Antibody Fv design against a Synechococcales tetratricopeptide repeat protein

The target was a tetratricopeptide repeat family protein from Synechococcales, possibly a single domain of it. The site was largely helical, with flanking loops, and mixed exposed leucines with polar and charged side chains. All structures were modeled, so every effect on binding described here is a prediction and not a measurement.

Target sequence: MKASSCLEDLNLQRLDKALDHCNAVVVSHPGNPVPLTDRSLIQTLMGRDEEACADVSQALSLLKDQNKSRDPLLEHELDVRQQSCKQRDTMAGNG

Starting Fv: VH: EVQLVESGGGLVQPGRSLTLSCGASGFLFIIYAMHWVRQAPGKGLEWVSGISALGDDIGYADSVKGRFIISRDNAKNSLYLHMRSLTAEDTALYYCAKGGKYFYSSRSVFAYWGQGTLVTVSS VL: QSVLTQPPSVSAAPGQKVAISCSGSTSNIGALPVSWYQQFPGTAPKLLLYDNDERPSGIPDRFSGSKSGTSATLGITGLQTGDEAVYFCSTFDVILFAFLFGGGTKLTVL

In silico complex, binder last:
Amino acid sequence: MKASSCLEDLNLQRLDKALDHCNAVVVSHPGNPVPLTDRSLIQTLMGRDEEACADVSQALSLLKDQNKSRDPLLEHELDVRQQSCKQRDTMAGNG
Amino acid sequence: EVQLVESGGGLVQPGRSLTLSCGASGFLFIIYAMHWVRQAPGKGLEWVSGISALGDDIGYADSVKGRFIISRDNAKNSLYLHMRSLTAEDTALYYCAKGGKYFYSSRSVFAYWGQGTLVTVSS
Amino acid sequence: QSVLTQPPSVSAAPGQKVAISCSGSTSNIGALPVSWYQQFPGTAPKLLLYDNDERPSGIPDRFSGSKSGTSATLGITGLQTGDEAVYFCSTFDVILFAFLFGGGTKLTVL
């Protein structure tokens, strides 16, 4: 399965199946930030904000280990999501 | 079939405001970045603004920064461009364009375009 | 002046080939993939190539792309009168933090 396949044929009525599929993609591609980035979106759509933010943090860590990967725009996307996570924690009172 | 339909263009005086809308169908709108691209009569293409799937990342061209506000309503599959302080240099055909799943991804391209809505700013 | 520089026009006879250049810098073409758009008069642009040389479904293989350093090239072989259009290159610039389009190249098939 391709590292980019998490969001293929996404069905909003079956986000549980999308998550199961993306979990398998993440396991199949250790060290690749792409499936974690996509899983965080699925988790956000499901209202699982803590899990989504953990995936964002892990994806950013992988990009830094790759010495500023060849997709610096993915790093920016993840930085923005991480800032949203910090703001959400503040509004929810979880800090 | 992907369809993007822009509306809200028209003739406005300088200094006035206008809101453009884009209705989207044929794809899962909420997982894609969306963009506005404009083309002045007889001129080339200029990227105006873009917004991420979740709306948490927004970009603007320097020429419109501080005057234009992009937004989206994922429940209505709709993209908006709120334009303030319009000048004659904003006269253009405004296209709605579908981007990729990431706003700034290296594979983020303008794969599908609407037919555009014309904005004319004239005294 | 466009940050991405294209010749304003090119021309060739039917059956021949042309190359359309797009010159940028290390912060755009030198760092990120290039896409190309075709626009016929009175119509919206259409994605012609992405990721430097990838063709979407329905684009014939006589359209090709390449990139070297800070320049990209759109190649068209077996020219047809129906190829008369304006061609735009595009990429993202990591310093300006904006999407860029070239000024466009008008192709005339004589």

Residues are numbered sequentially along each chain shown, without an antibody numbering scheme. Each step modified the running best, initially the starting Fv, and was compared with it.

Step 1. Heavy-chain I31W, D56W and S105K together made predicted binding much weaker. Heavy-chain Ile31, in CDR-H1, had rested against target Leu10 and Leu41. Asp56, in CDR-H2, had lain against target Val80, while Ser105, in CDR-H3, only grazed target Leu73. The variant could not be placed reliably on the target. Three larger side chains may have crowded the interface, but none could be singled out, and all were dropped.

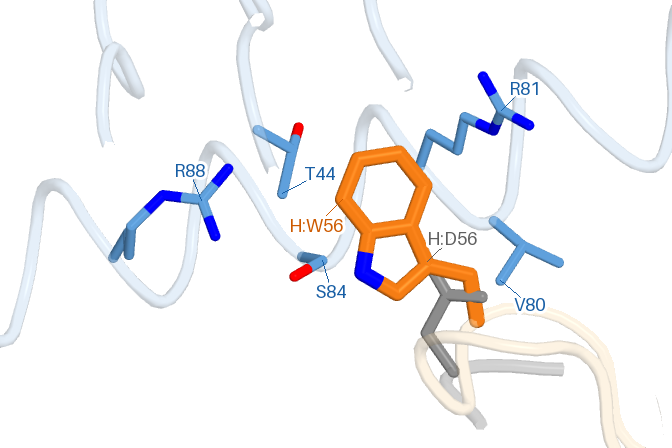
Heavy-chain D56W is shown near target Val80 and Arg81, with the old side chain gray, the new one orange and target residues blue. In every panel, a dashed line is a polar contact in that particular model; the description keeps to bonds found in a majority of the models.

Step 2. Heavy-chain I31F and S106N, with light-chain F97L, came out far behind in the prediction and were discarded. Besides putting a ring in place of Ile31, they altered a CDR-H3 serine at the edge of target Leu73 and removed the CDR-L3 aromatic that lay against target His76. No dependable binding mode emerged to show which change mattered.

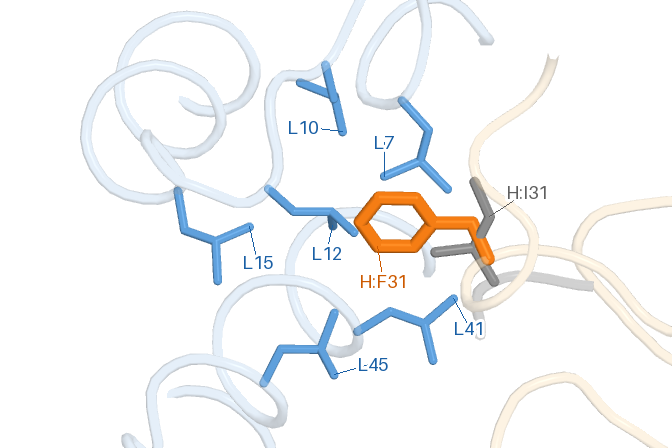
Heavy-chain I31F is shown with target Leu10, Leu12, Leu41 and Leu45.

Step 3. The combination of heavy-chain I31L and S106P with light-chain F97L was predicted to impair binding. Leucine kept the size and hydrophobicity of Ile31 but moved its branch point, proline restricted the CDR-H3 backbone, and the ring facing target His76 was again missing. The placement stayed uncertain, and the starting Fv remained the running best.

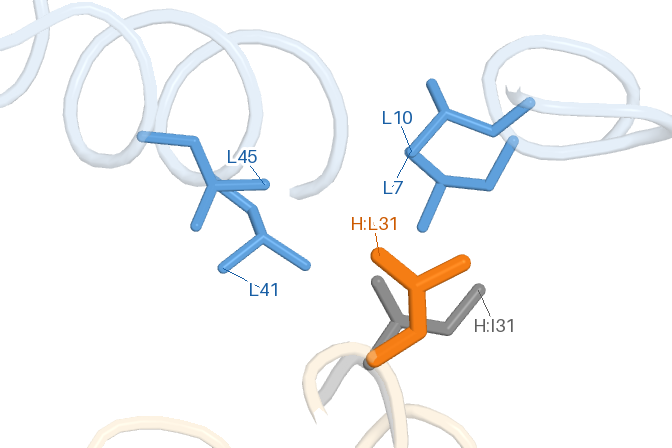
Heavy-chain I31L is shown with target Leu7, Leu10, Leu41 and Leu45.

Step 4. With heavy-chain L28R and I31M, the Fv was expected to be a much weaker binder. Leu28, in CDR-H1, had covered target Leu10 and Leu12. A charged arginine plausibly suited those leucines poorly, and methionine was more flexible than Ile31, but no trustworthy complex was obtained to check either idea. Neither was kept.

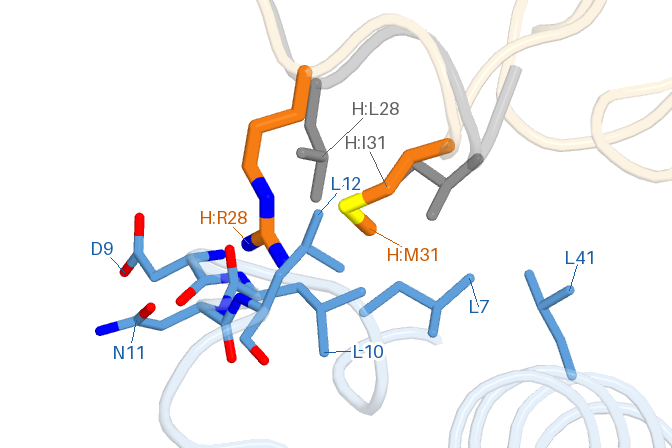
Heavy-chain L28R and I31M are laid onto the earlier design's pose, near target Leu10, Leu12 and Leu41.

Step 5. Heavy-chain I31M and Y102R were predicted to be harmful and were set aside. Tyr102, in CDR-H3, had contacted target Thr37 and Leu74 and hydrogen-bonded to target Asp38. Arginine could in principle pair with that aspartate, but the model settled on no convincing arrangement. Every variant lacking Ile31 had now fared poorly, though always with other substitutions present.

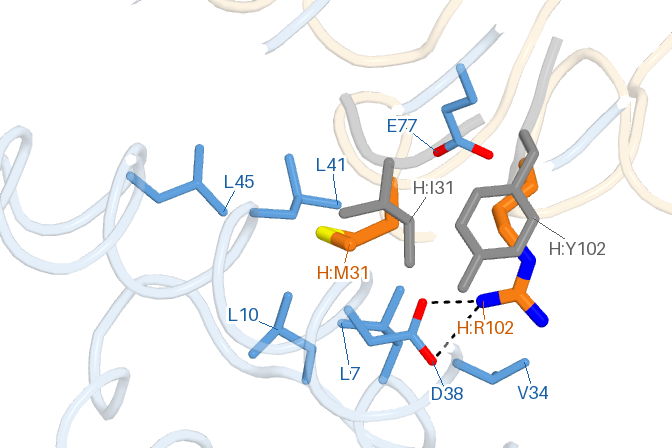
Heavy-chain Y102R and I31M are shown with target Leu10, Asp38, Leu41 and Glu77.

Step 6. Heavy-chain D56I and Y104G made predicted binding much stronger, and the variant became the running best. Ile56 kept the contact with target Val80 and reached target Arg81. Gly104, in CDR-H3, gave up the tyrosine's packing on target Leu73 and His76, merely brushing Leu73. Heavy-chain Leu54 also gained contact with target Arg81, and heavy-chain Asp57 with target Glu77. Isoleucine probably suited the valine and the arginine's hydrocarbon stem, while glycine may have let the loop settle differently; their contributions were not separated.

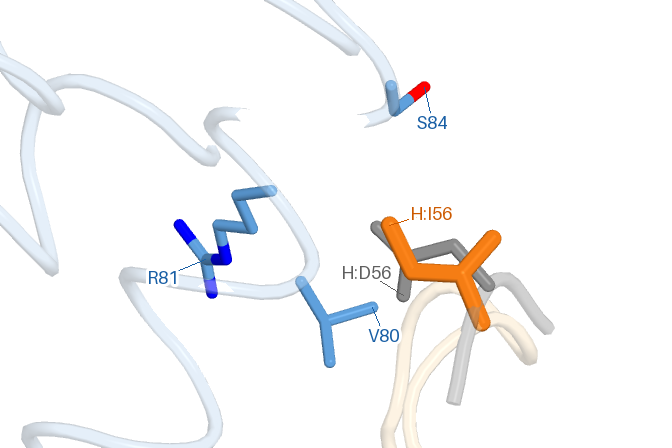
Heavy-chain D56I is shown with target Val80, Arg81 and Ser84.

Step 7. Heavy-chain L28S and D57S were predicted to impair binding severely and were not retained. Ser28 traded packing on target Leu10 and Leu12 for a hydrogen bond to the Leu10 backbone. In CDR-H2, Ser57 removed a negative charge beside target Glu77 and hydrogen-bonded to it, but lost the aspartate's bond to target His76 and its packing on Glu77 and Val80. The backbone bond from heavy-chain Phe103 to Glu77 also disappeared. The new polar contacts apparently could not repay these losses.

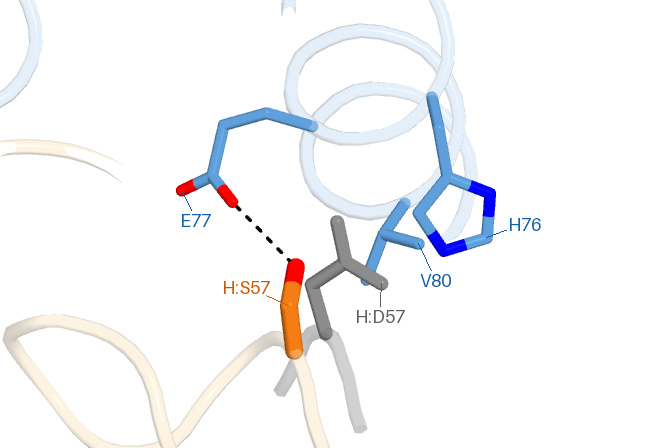
Heavy-chain D57S is shown with target His76, Glu77 and Val80.

Step 8. Predicted binding was far weaker with heavy-chain S52W, L54G and Y102F, which were dropped. In CDR-H2, tryptophan replaced a small serine at the edge of target Glu77, and glycine removed a leucine that had met target Leu41 and Arg81. Phe102 lacked the hydroxyl for a bond to target Asp38. With no reliable pose, the cause remained open.

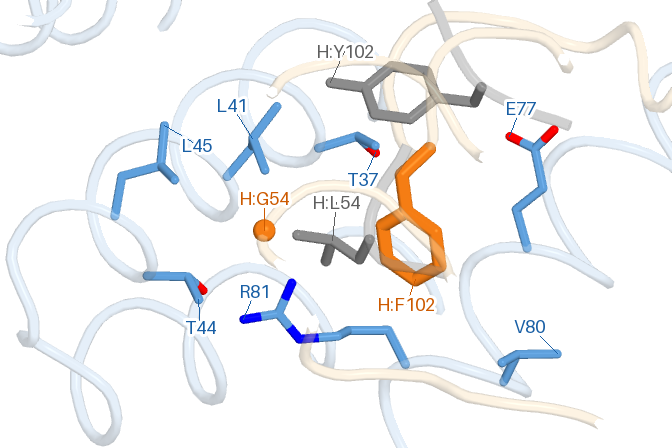
Heavy-chain Y102F and L54G are shown with target Thr37, Leu41, Glu77 and Arg81.

Step 9. Heavy-chain G104D with light-chain F92V fell far behind in the prediction, leaving the running best unchanged. Asp104 made only glancing contact with target Asp71, where like charges may have been unwelcome. Val92, in CDR-L3, still met target Leu73, but with a smaller side chain. Elsewhere, heavy-chain Asp57 lost its packing on target Glu77, and heavy-chain Lys101 on target Leu7.

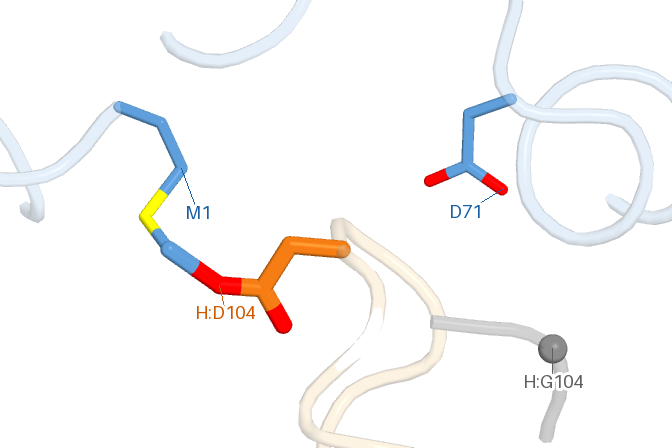
Heavy-chain G104D is shown near target Met1 and Asp71, with the old binder laid onto the new pose.

Step 10. Heavy-chain D57Y, Y102G and F103Y were predicted to improve binding and were carried forward. Tyr57 lay against target His76 and Glu77, without the aspartate's like charge. Gly102 surrendered the hydrogen bond to target Asp38, and Tyr103 lightly touched a patch including target Thr37, Ser40, Leu74 and Leu78. The backbone bond to Glu77 shifted from heavy-chain position 103 to Gly104, while heavy-chain Lys101 lost its salt bridge to Asp38. Relief of repulsion and a reseated CDR-H3 may have outweighed the lost bonds.

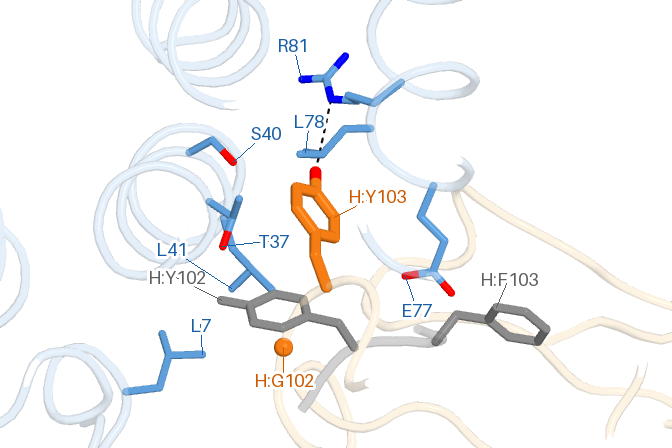
Heavy-chain Y102G and F103Y are shown near target Thr37, Ser40, Leu41 and Glu77, with the old binder laid onto the new pose.

Step 11. Heavy-chain Y57N and light-chain L32E were predicted to be harmless but no improvement, so the running best stood. Asn57 hydrogen-bonded to target His76 and Glu77 and still packed on the latter, although the heavy-chain Gly104 bond to Glu77 was lost. Light-chain position 32, in CDR-L1, only skimmed target Pro72 with either side chain. Position 57 thus seemed to accept a neutral amide as well as a ring.

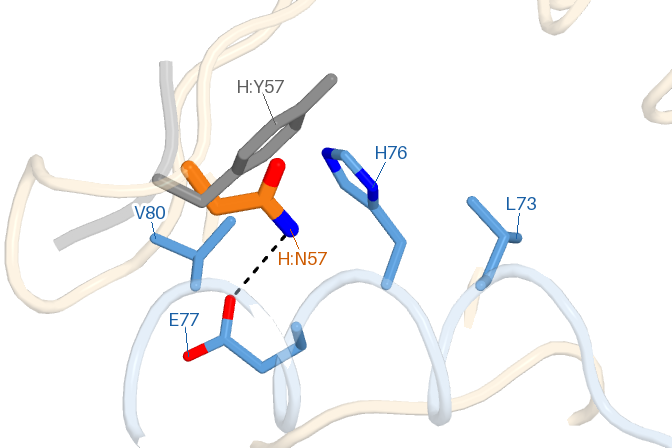
Heavy-chain Y57N is shown with target Leu73, His76, Glu77 and Val80.

Step 12. Heavy-chain L28M plus light-chain F97S gave what was expected to be a far weaker binder, and both were discarded. Met28 preserved the packing on target Leu10 and Leu12. Ser97, however, made no lasting target contact where phenylalanine had covered target Leu73 and His76. Loss of that ring was the likelier cause, consistent with the earlier F97L variants, though it was never tested alone.

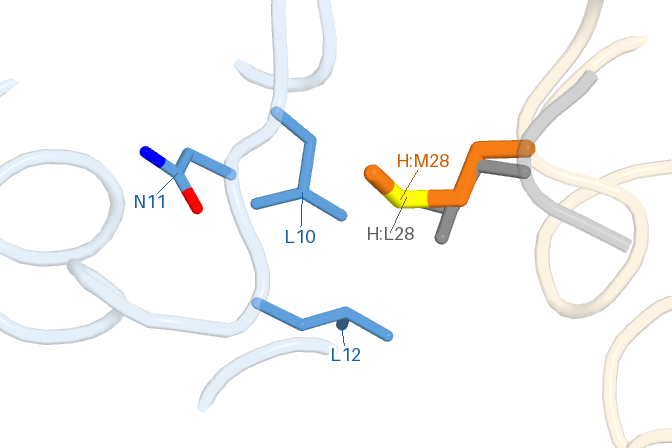
Heavy-chain L28M is shown with target Leu10, Asn11 and Leu12.

Step 13. Heavy-chain L28Y and L54W came out behind in the prediction and were not adopted. Tyr28 kept target Leu10 and Leu12 and added Asn11. Trp54 retained target Thr44 and reached Arg81, but left Leu41 and Leu45. Heavy-chain Lys101 gained a salt bridge to target Glu8. Uncovering the two helical leucines may have cost more than the new contacts supplied.

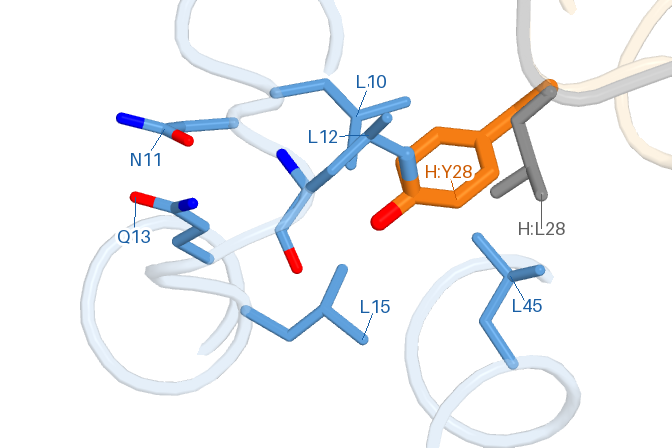
Heavy-chain L28Y is shown near target Leu10, Asn11 and Leu12, with the old binder laid onto the new pose.

Step 14. Heavy-chain I56E, G104W and S106N weakened predicted binding and were dropped. Glu56 replaced packing on target Arg81 with a salt bridge, and Trp104 kept the backbone bond to target Glu77 while also resting against it. Asn106 lost the serine's backbone and side-chain hydrogen bonds to target Asp71, only grazing target Val34. That loss may have mattered, and an exposed salt bridge often yields little because both partners must shed water.

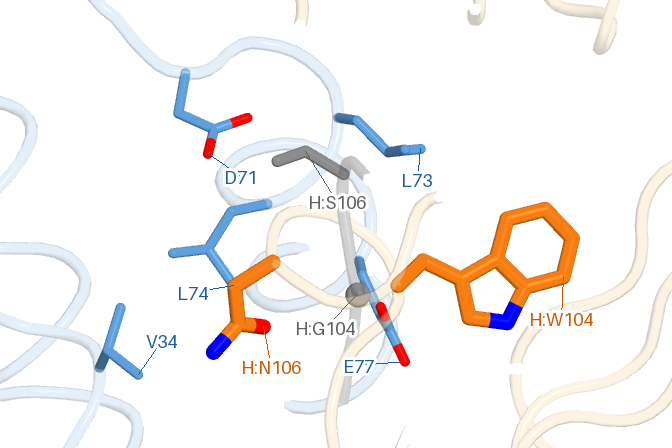
Heavy-chain G104W and S106N are shown with target Val34, Asp71, Leu73 and Glu77.

Step 15. Heavy-chain V109T and light-chain V94D were predicted to be very helpful, giving a new running best. Position 109, in CDR-H3, made no steady target contact before or after, and position 94, in CDR-L3, packed on target Pro72 in both designs. Heavy-chain Ser52 gained a hydrogen bond to target Glu77, Ile56 gained packing there, and Ile30 shifted from target Leu45 to Leu12. Heavy-chain Leu54 lost contact with target Thr44. The substituted residues' own contacts did not explain the gain, which may have been indirect.

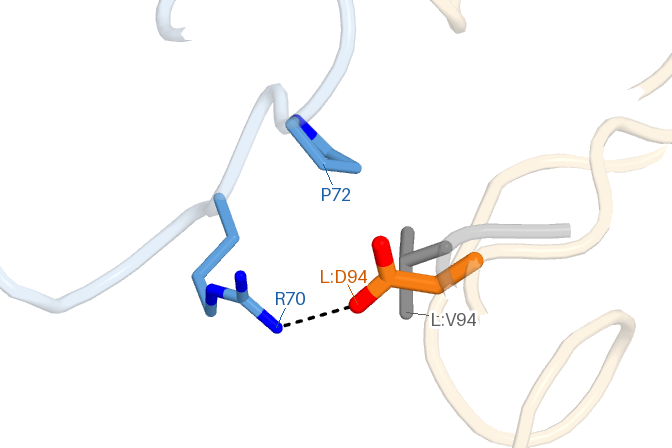
Light-chain V94D is shown with target Arg70 and Pro72.

The best design overall came from step 15. It carried heavy-chain D56I, D57Y, Y102G, F103Y, Y104G and V109T and light-chain V94D. Its interface was modeled with confidence, and its predicted binding was far stronger than the starting Fv's.

Final Fv: VH: EVQLVESGGGLVQPGRSLTLSCGASGFLFIIYAMHWVRQAPGKGLEWVSGISALGIYIGYADSVKGRFIISRDNAKNSLYLHMRSLTAEDTALYYCAKGGKGYGSSRSTFAYWGQGTLVTVSS VL: QSVLTQPPSVSAAPGQKVAISCSGSTSNIGALPVSWYQQFPGTAPKLLLYDNDERPSGIPDRFSGSKSGTSATLGITGLQTGDEAVYFCSTFDDILFAFLFGGGTKLTVL

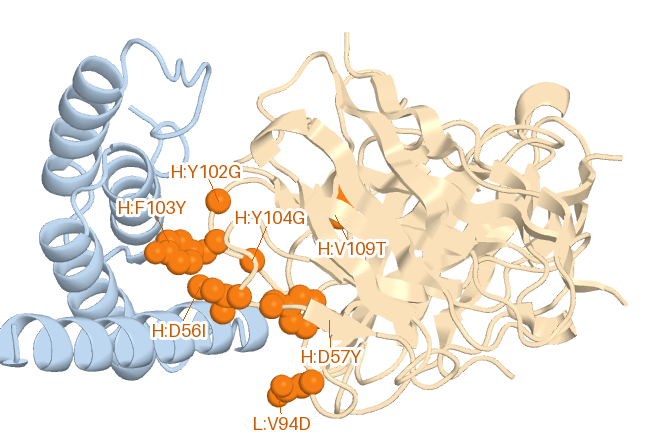
The whole final complex is shown with the target pale blue, the binder pale orange and side chains that differ from the start as orange spheres.

The predictions favored hydrophobic cover for the target's exposed leucines. Heavy-chain Leu28, Ile30, Ile31 and Leu54 supplied aliphatic side chains for target Leu10, Leu12 and Leu41. Light-chain Phe92, Phe97 and Phe99 supplied rings around target Leu73, with Phe97 also covering Pro72 and His76.

Around target Glu77, the predictions favored uncharged partners: hydrogen bonds from heavy-chain Ser52 and the Gly104 backbone, tyrosine or asparagine at 57, and Ile56 extending to target Val80 and Arg81. Heavy-chain Tyr103, flanked by glycines, ended up packed against target Thr37, Leu74 and Leu78 and hydrogen-bonded to Ser40 and Arg81. The small hydroxyl side chains of heavy-chain Ser105 and Ser106 engaged target Asp71.

The predictions disfavored designs that replaced heavy-chain Ile31, Leu54 or Ser106, put serine or arginine at heavy-chain 28, added an acid at heavy-chain 56 or 104, or shrank light-chain Phe92 or Phe97. Because every step combined substitutions, these preferences were inferred from groups of changes.